# Shaping a minibinder for a Haemophilus TusA family sulfurtransferase

The target, a TusA family sulfurtransferase from Haemophilus: MQTYSLDLTGYRCPMPLLIAKQTFINCSKPSQFCLLLNIESYIDIKQLCKNLAIDILDESQNNQQIRMLLKVNR

The starting design, an 82-residue minibinder: GIKAELEINEDGSPKTEKVVEIVREALEESSDESLAQDILDLFRKNGFKNPFALFDPKYNELFFLVKDPDDEHLYILRIKLQ

Computed backbone of the complex, before any changes:
């Protein structure tokens, strides 16, 4: 099982959500993702994870950025 | 050719230069109307998986997501159109 890094801090809303969604629905095998988000995207990404049954394994915040470790079970 | 600024997620992945080359070729050859489809077609022709385009009309930006067939690395491109 591979772990991928996905830095979404350089994109304006709603692009972080749309990029994450497309990335996750295109997973062909169980994968882990380490996401780096601006804090304003956190709620959207948490809801996306709930909608897609993605496990949030860990999350931490540093200033205005959030790091999430996710397990996509596709 | 189409004038645009190109940004790609820089992480030292081995196919970064190829991805940039494909986009630059399309910018030289395509019309405004065909650019996104031409890029998707070129990615498919070159073996990339799940090519997908997102358009942000507020900022006139195209985003492309493509997956390396060999190691499933995700390339994210932002193209700022003039």
């Amino acid at each position: 099982m591979q772990t991928y890094s996905l830095d979404l801090t350089g994109y304006r809303c709603p692009m972080p959500l749309l990029i994450a969604k497309q990335t996750f629905i295109n997973c062909s095998k169980p994968s882990q993702f380490c996401l780096l988000l601006n804090i304003e995207s956190y709620i959207d990404i948490k809801q996306l994870c709930k909608n897609l049954a993605i496990d949030i394994l860990d999350e931490s915040q540093n200033n205005q950025q959030i790091r999430m470790l996710l397990k996509v079970n596709r | 050719g189409i004038k645009a600024e190109l940004e790609i997620n820089e992480d030292g992945s081995p196919k970064t230069e190829k991805v940039v080359e494909i986009v630059r070729e399309a910018l030289e050859e395509s019309s405004d109307e065909s650019l996104a489809q031409d890029i998707l077609d070129l990615f498919r022709k070159n073996g990339f998986k799940n090519p997908f385009a997102l358009f942000d009309p507020k900022y006139n930006e195209l985003f492309f997501l493509v997956k390396d067939p060999d190691d499933e690395h995700l390339y994210i491109l932002r193209i700022k159109l003039q």

The site includes a target helix bearing Met15, Leu18, Ile19 and Gln22, the preceding loop with Tyr11 and Arg12, and a strand carrying Tyr4. The binder meets it with strands and loops.

All structures and binding effects here come from computation, and none has been measured. Each round applies swaps to the working design, the best binder so far.

## The rim and the target helix

Round 1. What happens with Lys58Arg and Glu72Phe, both in binder loops?

Prediction: The pair scores far above the start and becomes the working design. Arg58 hydrogen bonds to the backbone of target Cys13, where lysine had no lasting partner. Phe72 rests against target Gln2, whereas glutamate lay against target Tyr4. Contacts also change along the binder's strands, and neither swap can take sole credit.

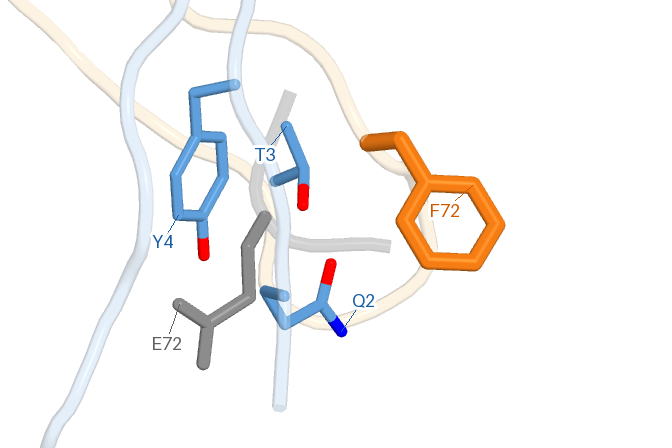
Glu72Phe near target Gln2 and Tyr4, with the old binder laid onto the new pose, the old side chain gray, the new orange and target residues blue. The close-ups each come from a single predicted structure, whose polar contacts are dashed; the discussion ignores those that don't recur across predictions.

Round 2. How do Asp11Ser, in a loop, and Lys67Phe, on strand 3, fare?

Prediction: They score below the working design and are dropped. Binder position 11 stays out of contact. Lys67 only grazes target Tyr4 and Asn26, and the ring merely grazes target Thr23 and Asn26, so it may bury too little surface here.

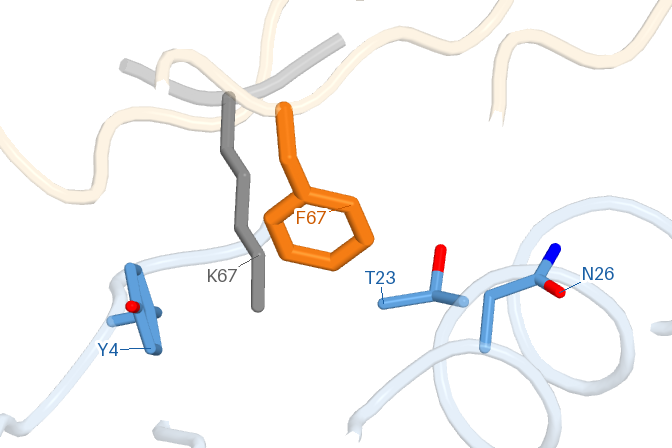
Lys67Phe beside target Tyr4, Thr23 and Asn26.

Round 3. What about Leu65Thr on strand 3, with the loop swap Pro69Leu?

Prediction: These are predicted to impair binding and are set aside. Leucine's packing against target Ile19 gives way to glancing contacts, perhaps because threonine is shorter and more polar. Leu69 adds only a light touch on target Tyr4.

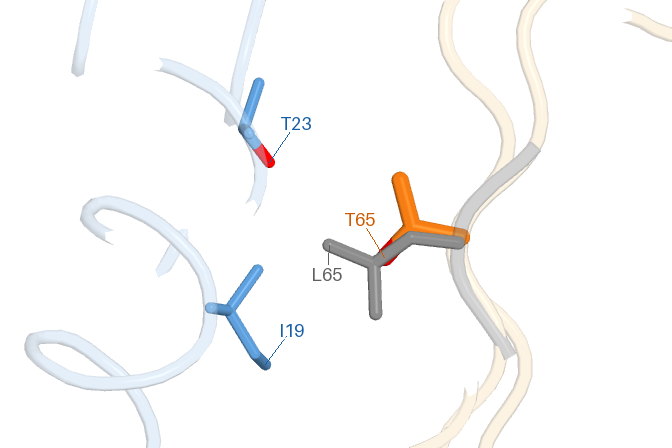
Leu65Thr opposite target Ile19 and Thr23.

Round 4. What do Asn9Gln, on strand 1, and Asp11Ser do together?

Prediction: The variant scores about level, so the working design stays. Asn9 hardly reaches target Tyr11, while the longer glutamine hydrogen bonds to it and to the backbone of target Asp7. Binder Ser11 remains out of contact. Extra hydrogen bonds need not pay, since polar groups give up water to form them.

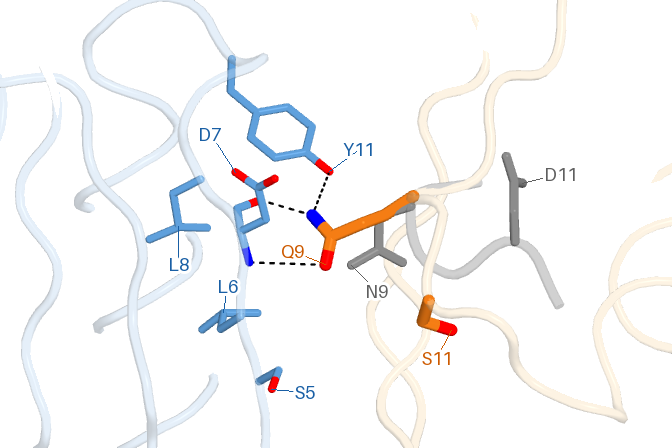
Asn9Gln and Asp11Ser, shown with target Asp7 and Tyr11.

Round 5. How does the binder respond to Phe52Gln on strand 2 and Asp71Pro in a loop?

Prediction: It scores below the working design, and neither swap is kept. Gln52 trades the ring's packing on target Gln22 for a hydrogen bond and meets target Asn26. Pro71 loses faint contacts with target Gln2 and Tyr4. Either added polarity at 52 or a constrained loop could be responsible.

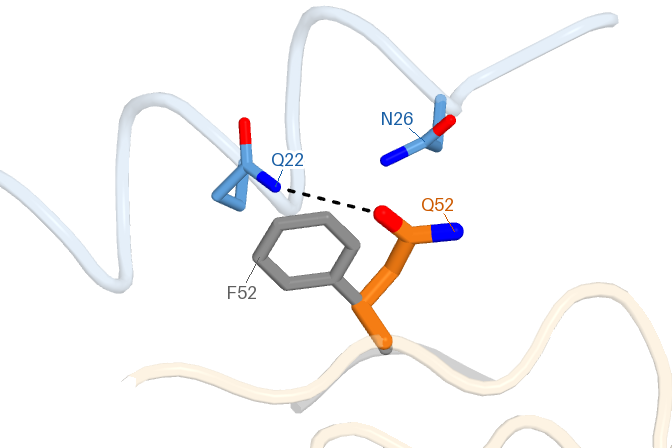
Phe52Gln beside target Gln22 and Asn26.

Round 6. What follows from Arg58Glu and Leu65Val?

Prediction: Modelled binding is about unchanged, and the working design stands. Glu58 loses the bond to target Cys13, while valine keeps a nonpolar contact with target Ile19. New packing by binder Phe52, Phe72 and Leu74 may compensate, or the arginine's bond may be worth little.

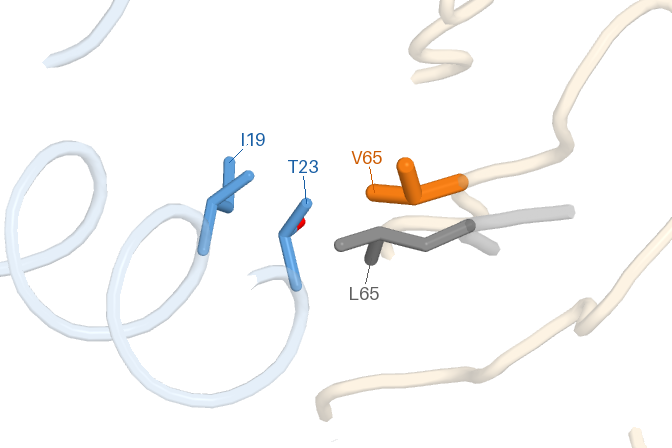
Leu65Val opposite target Ile19 and Thr23.

Round 7. And if Arg58Glu comes with Phe72Glu?

Prediction: This pair scores below the working design and is dropped. The bond to target Cys13 goes again, while Glu72 retains contact with target Gln2 and hydrogen bonds to target Tyr4. Comparison with round 6 suggests that phenylalanine suits position 72 in this setting, although position 65 also differs.

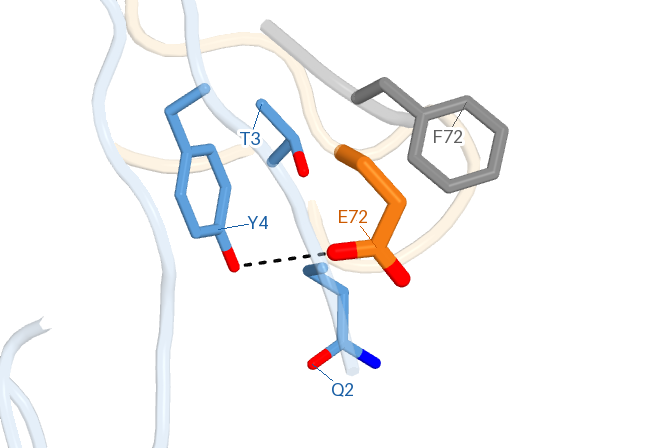
Phe72Glu near target Gln2, Thr3 and Tyr4.

## The target's Arg12 loop and the nonpolar centre

Round 8. What is the effect of Tyr59Arg in a loop and Glu61Pro on strand 3?

Prediction: They are predicted to impair binding greatly and are discarded. Tyr59 lies against target Arg12, and Glu61 forms a salt bridge with it. The variant cannot be placed reliably, plausibly because it brings like charges together, removes the acid and puts proline in a strand.

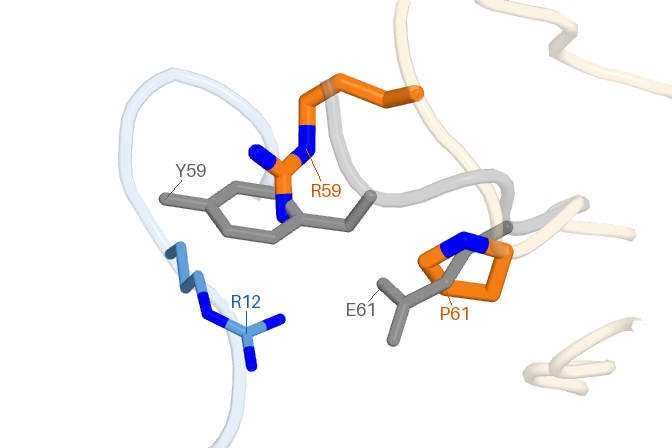
Tyr59Arg and Glu61Pro by target Arg12, overlaid on the earlier pose.

Round 9. What comes of Leu54Met on strand 2, with Leu74Tyr and Ile76Asp on strand 4?

Prediction: The trio scores far below the working design, which stays. Leu54 normally covers target Met15, Leu18 and Ile19, Leu74 meets target Tyr4 and Phe33, and Ile76 meets target Leu6 and Tyr11. No dependable arrangement emerges for the variant. Burying aspartate's charge is a likely cost, though it is not tested alone.

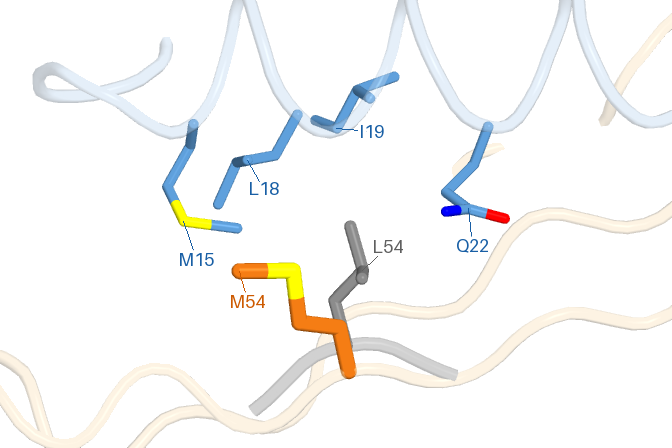
Leu54Met by target Met15, Leu18 and Ile19, overlaid on the earlier pose.

Round 10. Where do Tyr59Phe, Glu61Arg and Leu74Ser leave the design?

Prediction: It scores far below the working design and is rejected. Its position on the target is uncertain. Arg61 may repel target Arg12, which glutamate attracted, and serine offers little to replace leucine against target Tyr4 and Phe33.

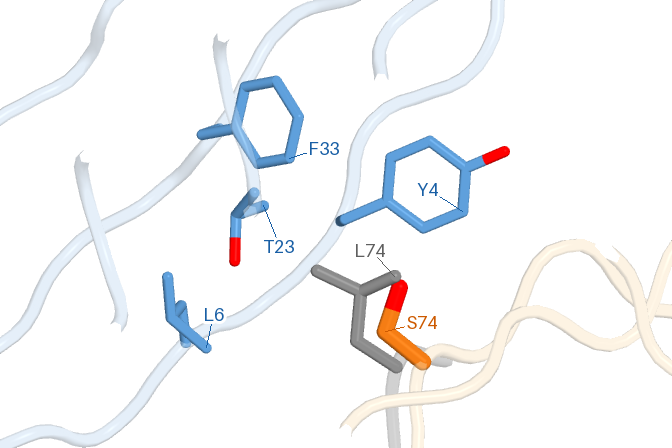
Leu74Ser by target Tyr4 and Phe33, overlaid on the earlier pose.

Round 11. What if Leu65Ala accompanies Phe72Glu?

Prediction: The swaps are predicted to impair binding and are not kept. Alanine loses leucine's contact with target Ile19, and position 72 leaves target Gln2 to hydrogen bond with target Ser28. The binder shifts, losing its salt bridge to target Arg12. A gap at position 65 may help unseat it.

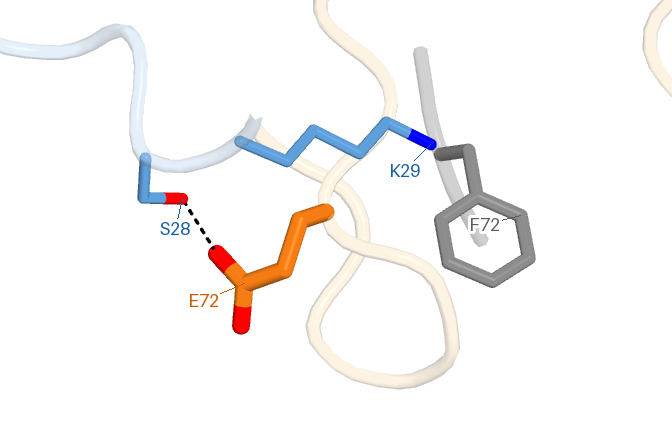
Phe72Glu near target Ser28 and Lys29, with the old binder laid onto the new pose.

Round 12. How do the loop swap Glu10His and the strand swaps Leu54Asn and Arg78Gln fare?

Prediction: They score far below the working design and are dropped. Asn54 still meets target Met15 and Leu18 but loses target Ile19. Gln78 stays against target Tyr11 without arginine's bond to the backbone of target Gly10. Binder position 10 has no lasting contact either way, so the polar amide on a greasy patch and the lost bond are likelier causes.

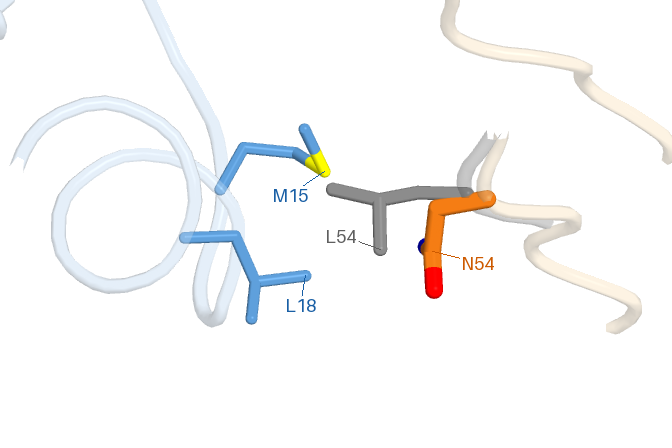
Leu54Asn near target Met15 and Leu18, with the old binder laid onto the new pose.

## The target's first strand and its neighbours

Round 13. What happens when Lys67Phe is paired with Phe72Glu?

Prediction: The pair is predicted to improve binding and enters the working design. Phe67 settles against target Tyr4, Asn26 and Cys27, where lysine made only glancing contact. At 72, a backbone hydrogen bond to target Gln2 replaces the ring's packing, and binder Asp71 now meets target Lys29. Both swaps appeared in losing variants with other partners, so the ring's fit may depend on the neighbouring loop.

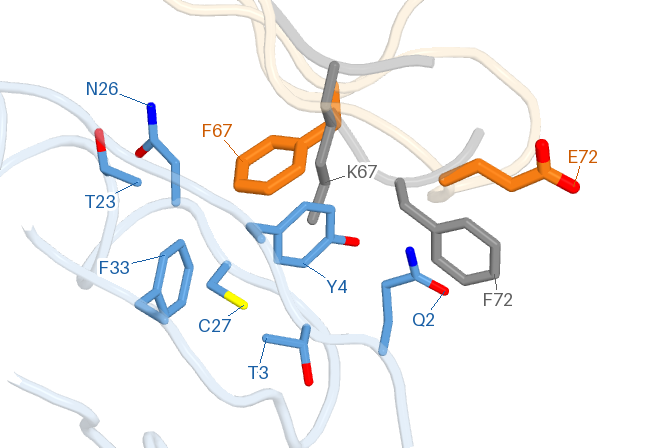
Lys67Phe and Phe72Glu with target Gln2, Tyr4, Asn26 and Cys27.

Round 14. What do Asn9Gln, Ile22Val in the binder's first helix, and Phe52Ala bring?

Prediction: They score above the working design, and all are carried forward. Gln9 gains the bonds to target Asp7 and Tyr11 seen in round 4. Binder position 22 remains off the interface, and Ala52 still meets target Gln22. Binder Phe63 and Leu65 gain packing on the target helix, perhaps because removing the ring makes room, but the contributions cannot be separated.

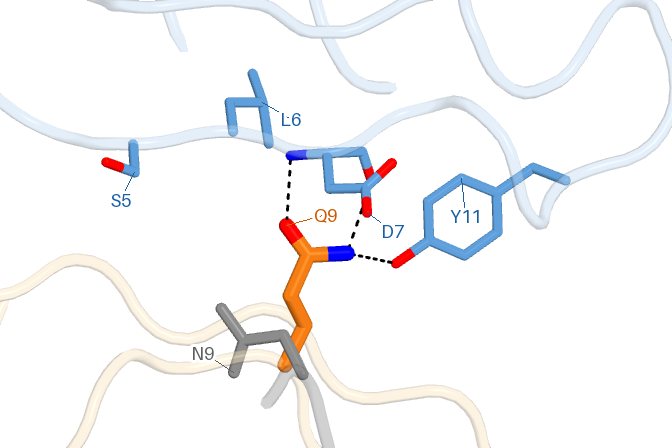
Asn9Gln beside target Asp7 and Tyr11.

Round 15. What about Gln9Arg with Asp56Ser on strand 2?

Prediction: These are predicted to impair binding severely and are discarded. They replace the amide bonded to target Asp7 and Tyr11 and the aspartate resting on target Met15. With no trustworthy placement for the variant, the cause is unclear, though both swaps make the binder more positive near a target loop that carries arginine.

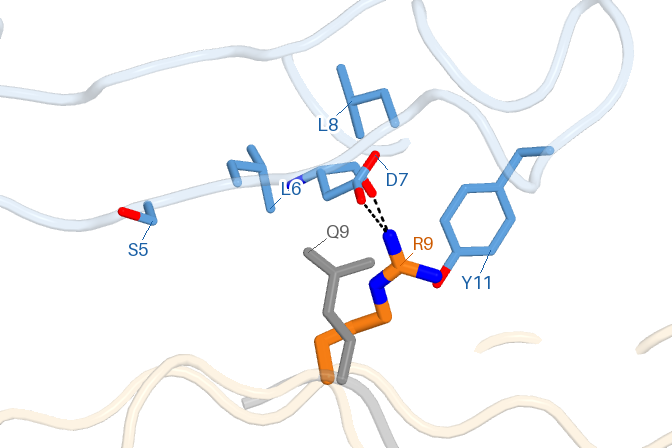
Gln9Arg shown with target Asp7 and Tyr11.

## The helix face and the flanking loops

Round 16. What results from Arg58Pro and, on strand 3, Phe63Ser?

Prediction: The variant scores below the working design and is set aside. Phe63 spans target Tyr11, Met15 and Ile19, whereas serine just brushes the first two. Pro58 loses the bond to target Cys13, and binder Gln9 loses its bond to target Tyr11. Since round 6 tolerates losing Arg58, the missing ring or proline's rigidity seems the likelier cost.

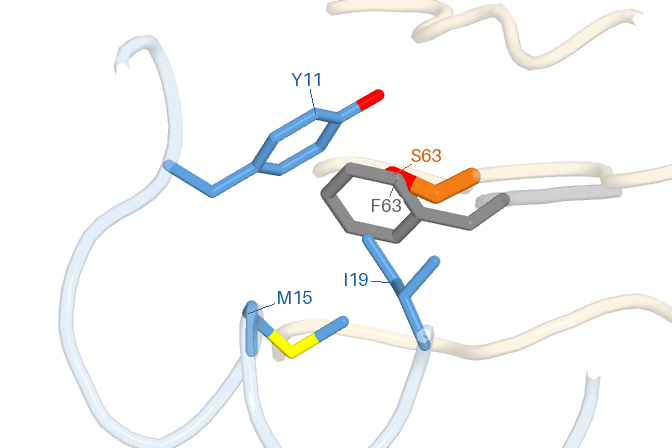
Phe63Ser opposite target Tyr11, Met15 and Ile19.

Round 17. What if two residues trade places, through Leu54Phe and Phe63Leu?

Prediction: The exchange scores far below the working design and is dropped. Both original side chains touch target Met15 and Ile19, while the variant finds no convincing placement. Composition is unchanged, which suggests that shape matters here as well as nonpolar character.

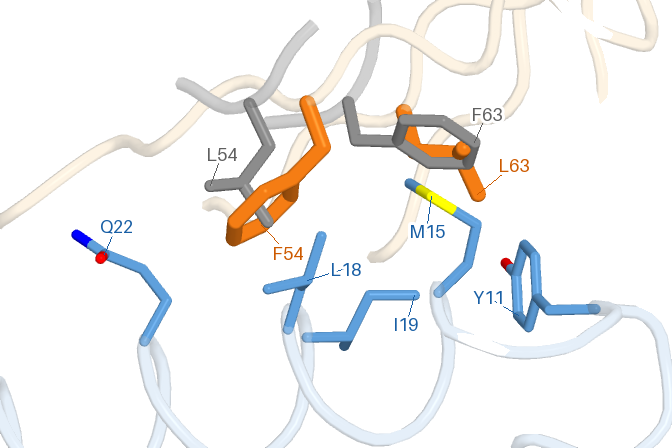
Leu54Phe and Phe63Leu with target Tyr11, Met15, Leu18 and Ile19.

Round 18. How does Leu54Tyr do alongside Arg58Asn?

Prediction: The pair is predicted to impair binding and is not kept. Tyrosine reaches target Pro14 but gives up target Ile19, and Asn58 lacks the bond to target Cys13. The binder moves, rearranging its Asn50 contacts and parting its Gln9 from target Asp7. The ring may be too bulky for leucine's place.

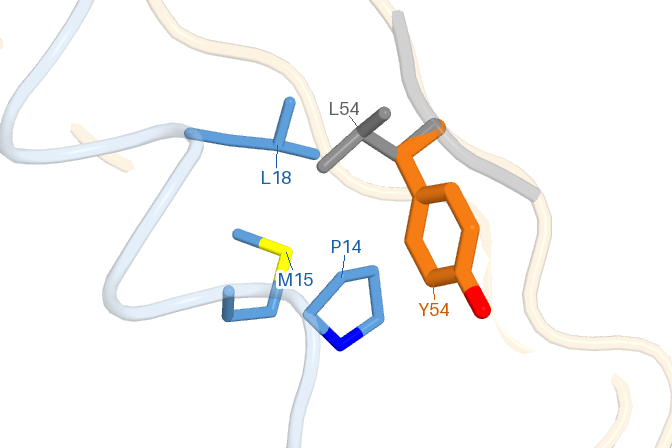
Leu54Tyr near target Pro14, Met15 and Leu18, with the old binder laid onto the new pose.

Round 19. What do the loop swaps Tyr59Asp, Asp71Arg and Glu72Leu do?

Prediction: They score far below the working design, which stays. Asp59 replaces packing on target Arg12 with a salt bridge. However, Arg71 loses the salt bridge to target Lys29 and a backbone bond to target Tyr4, and Leu72 touches target Gln2 without the former hydrogen bond. Binder Arg58 also ends up near the like charge of target Arg12. These costs probably outweigh the new bridge.

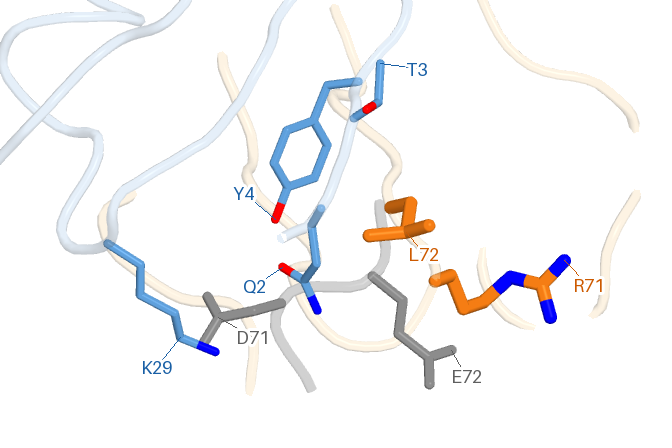
Glu72Leu and Asp71Arg near target Gln2, Tyr4 and Lys29.

## The whole interface

The best design overall comes from round 14 and scores far above the start. It carries Asn9Gln, Ile22Val, Phe52Ala, Lys58Arg and Lys67Phe, with Glu72 restored, and its interface is modelled with confidence.

Its sequence: GIKAELEIQEDGSPKTEKVVEVVREALEESSDESLAQDILDLFRKNGFKNPAALFDPRYNELFFLVFDPDDEHLYILRIKLQ

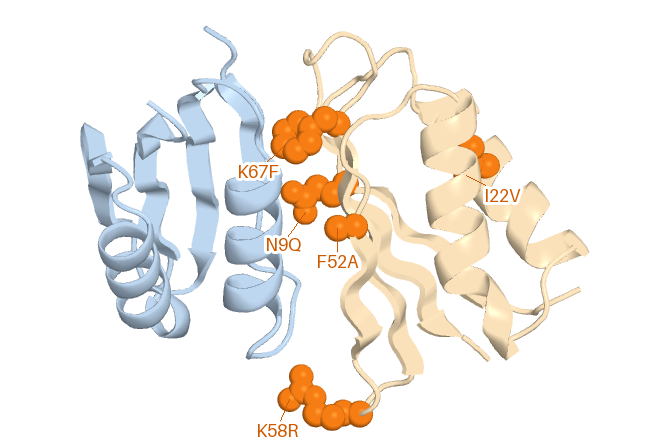
The final complex, with the target pale blue, the binder pale orange and side chains that differ from the start as orange spheres.

The predictions favor a closely fitted nonpolar centre, although every lesson here comes from combined swaps. Binder Leu54 and Phe63 cover the helix around target Met15 and Ile19, supported by leucine or possibly valine at 65, and by Leu74 and Ile76. Alanine suffices at 52.

At the rim, they favor binder Phe67 against target Tyr4 when Glu72 accompanies it, with Asp71 facing target Lys29. Binder Gln9, Asn50, Arg58 and Arg78 offer hydrogen bonds to the target's backbone, though Arg58 appears replaceable in at least one setting. Near target Arg12, the best design retains Tyr59 and Glu61, even though the latter's salt bridge is absent from the final model.

The predictions argue against polar or charged residues in the centre, aromatic rings at 54, alanine at 65, proline in a strand, and added positive charge facing target Arg12 or Lys29.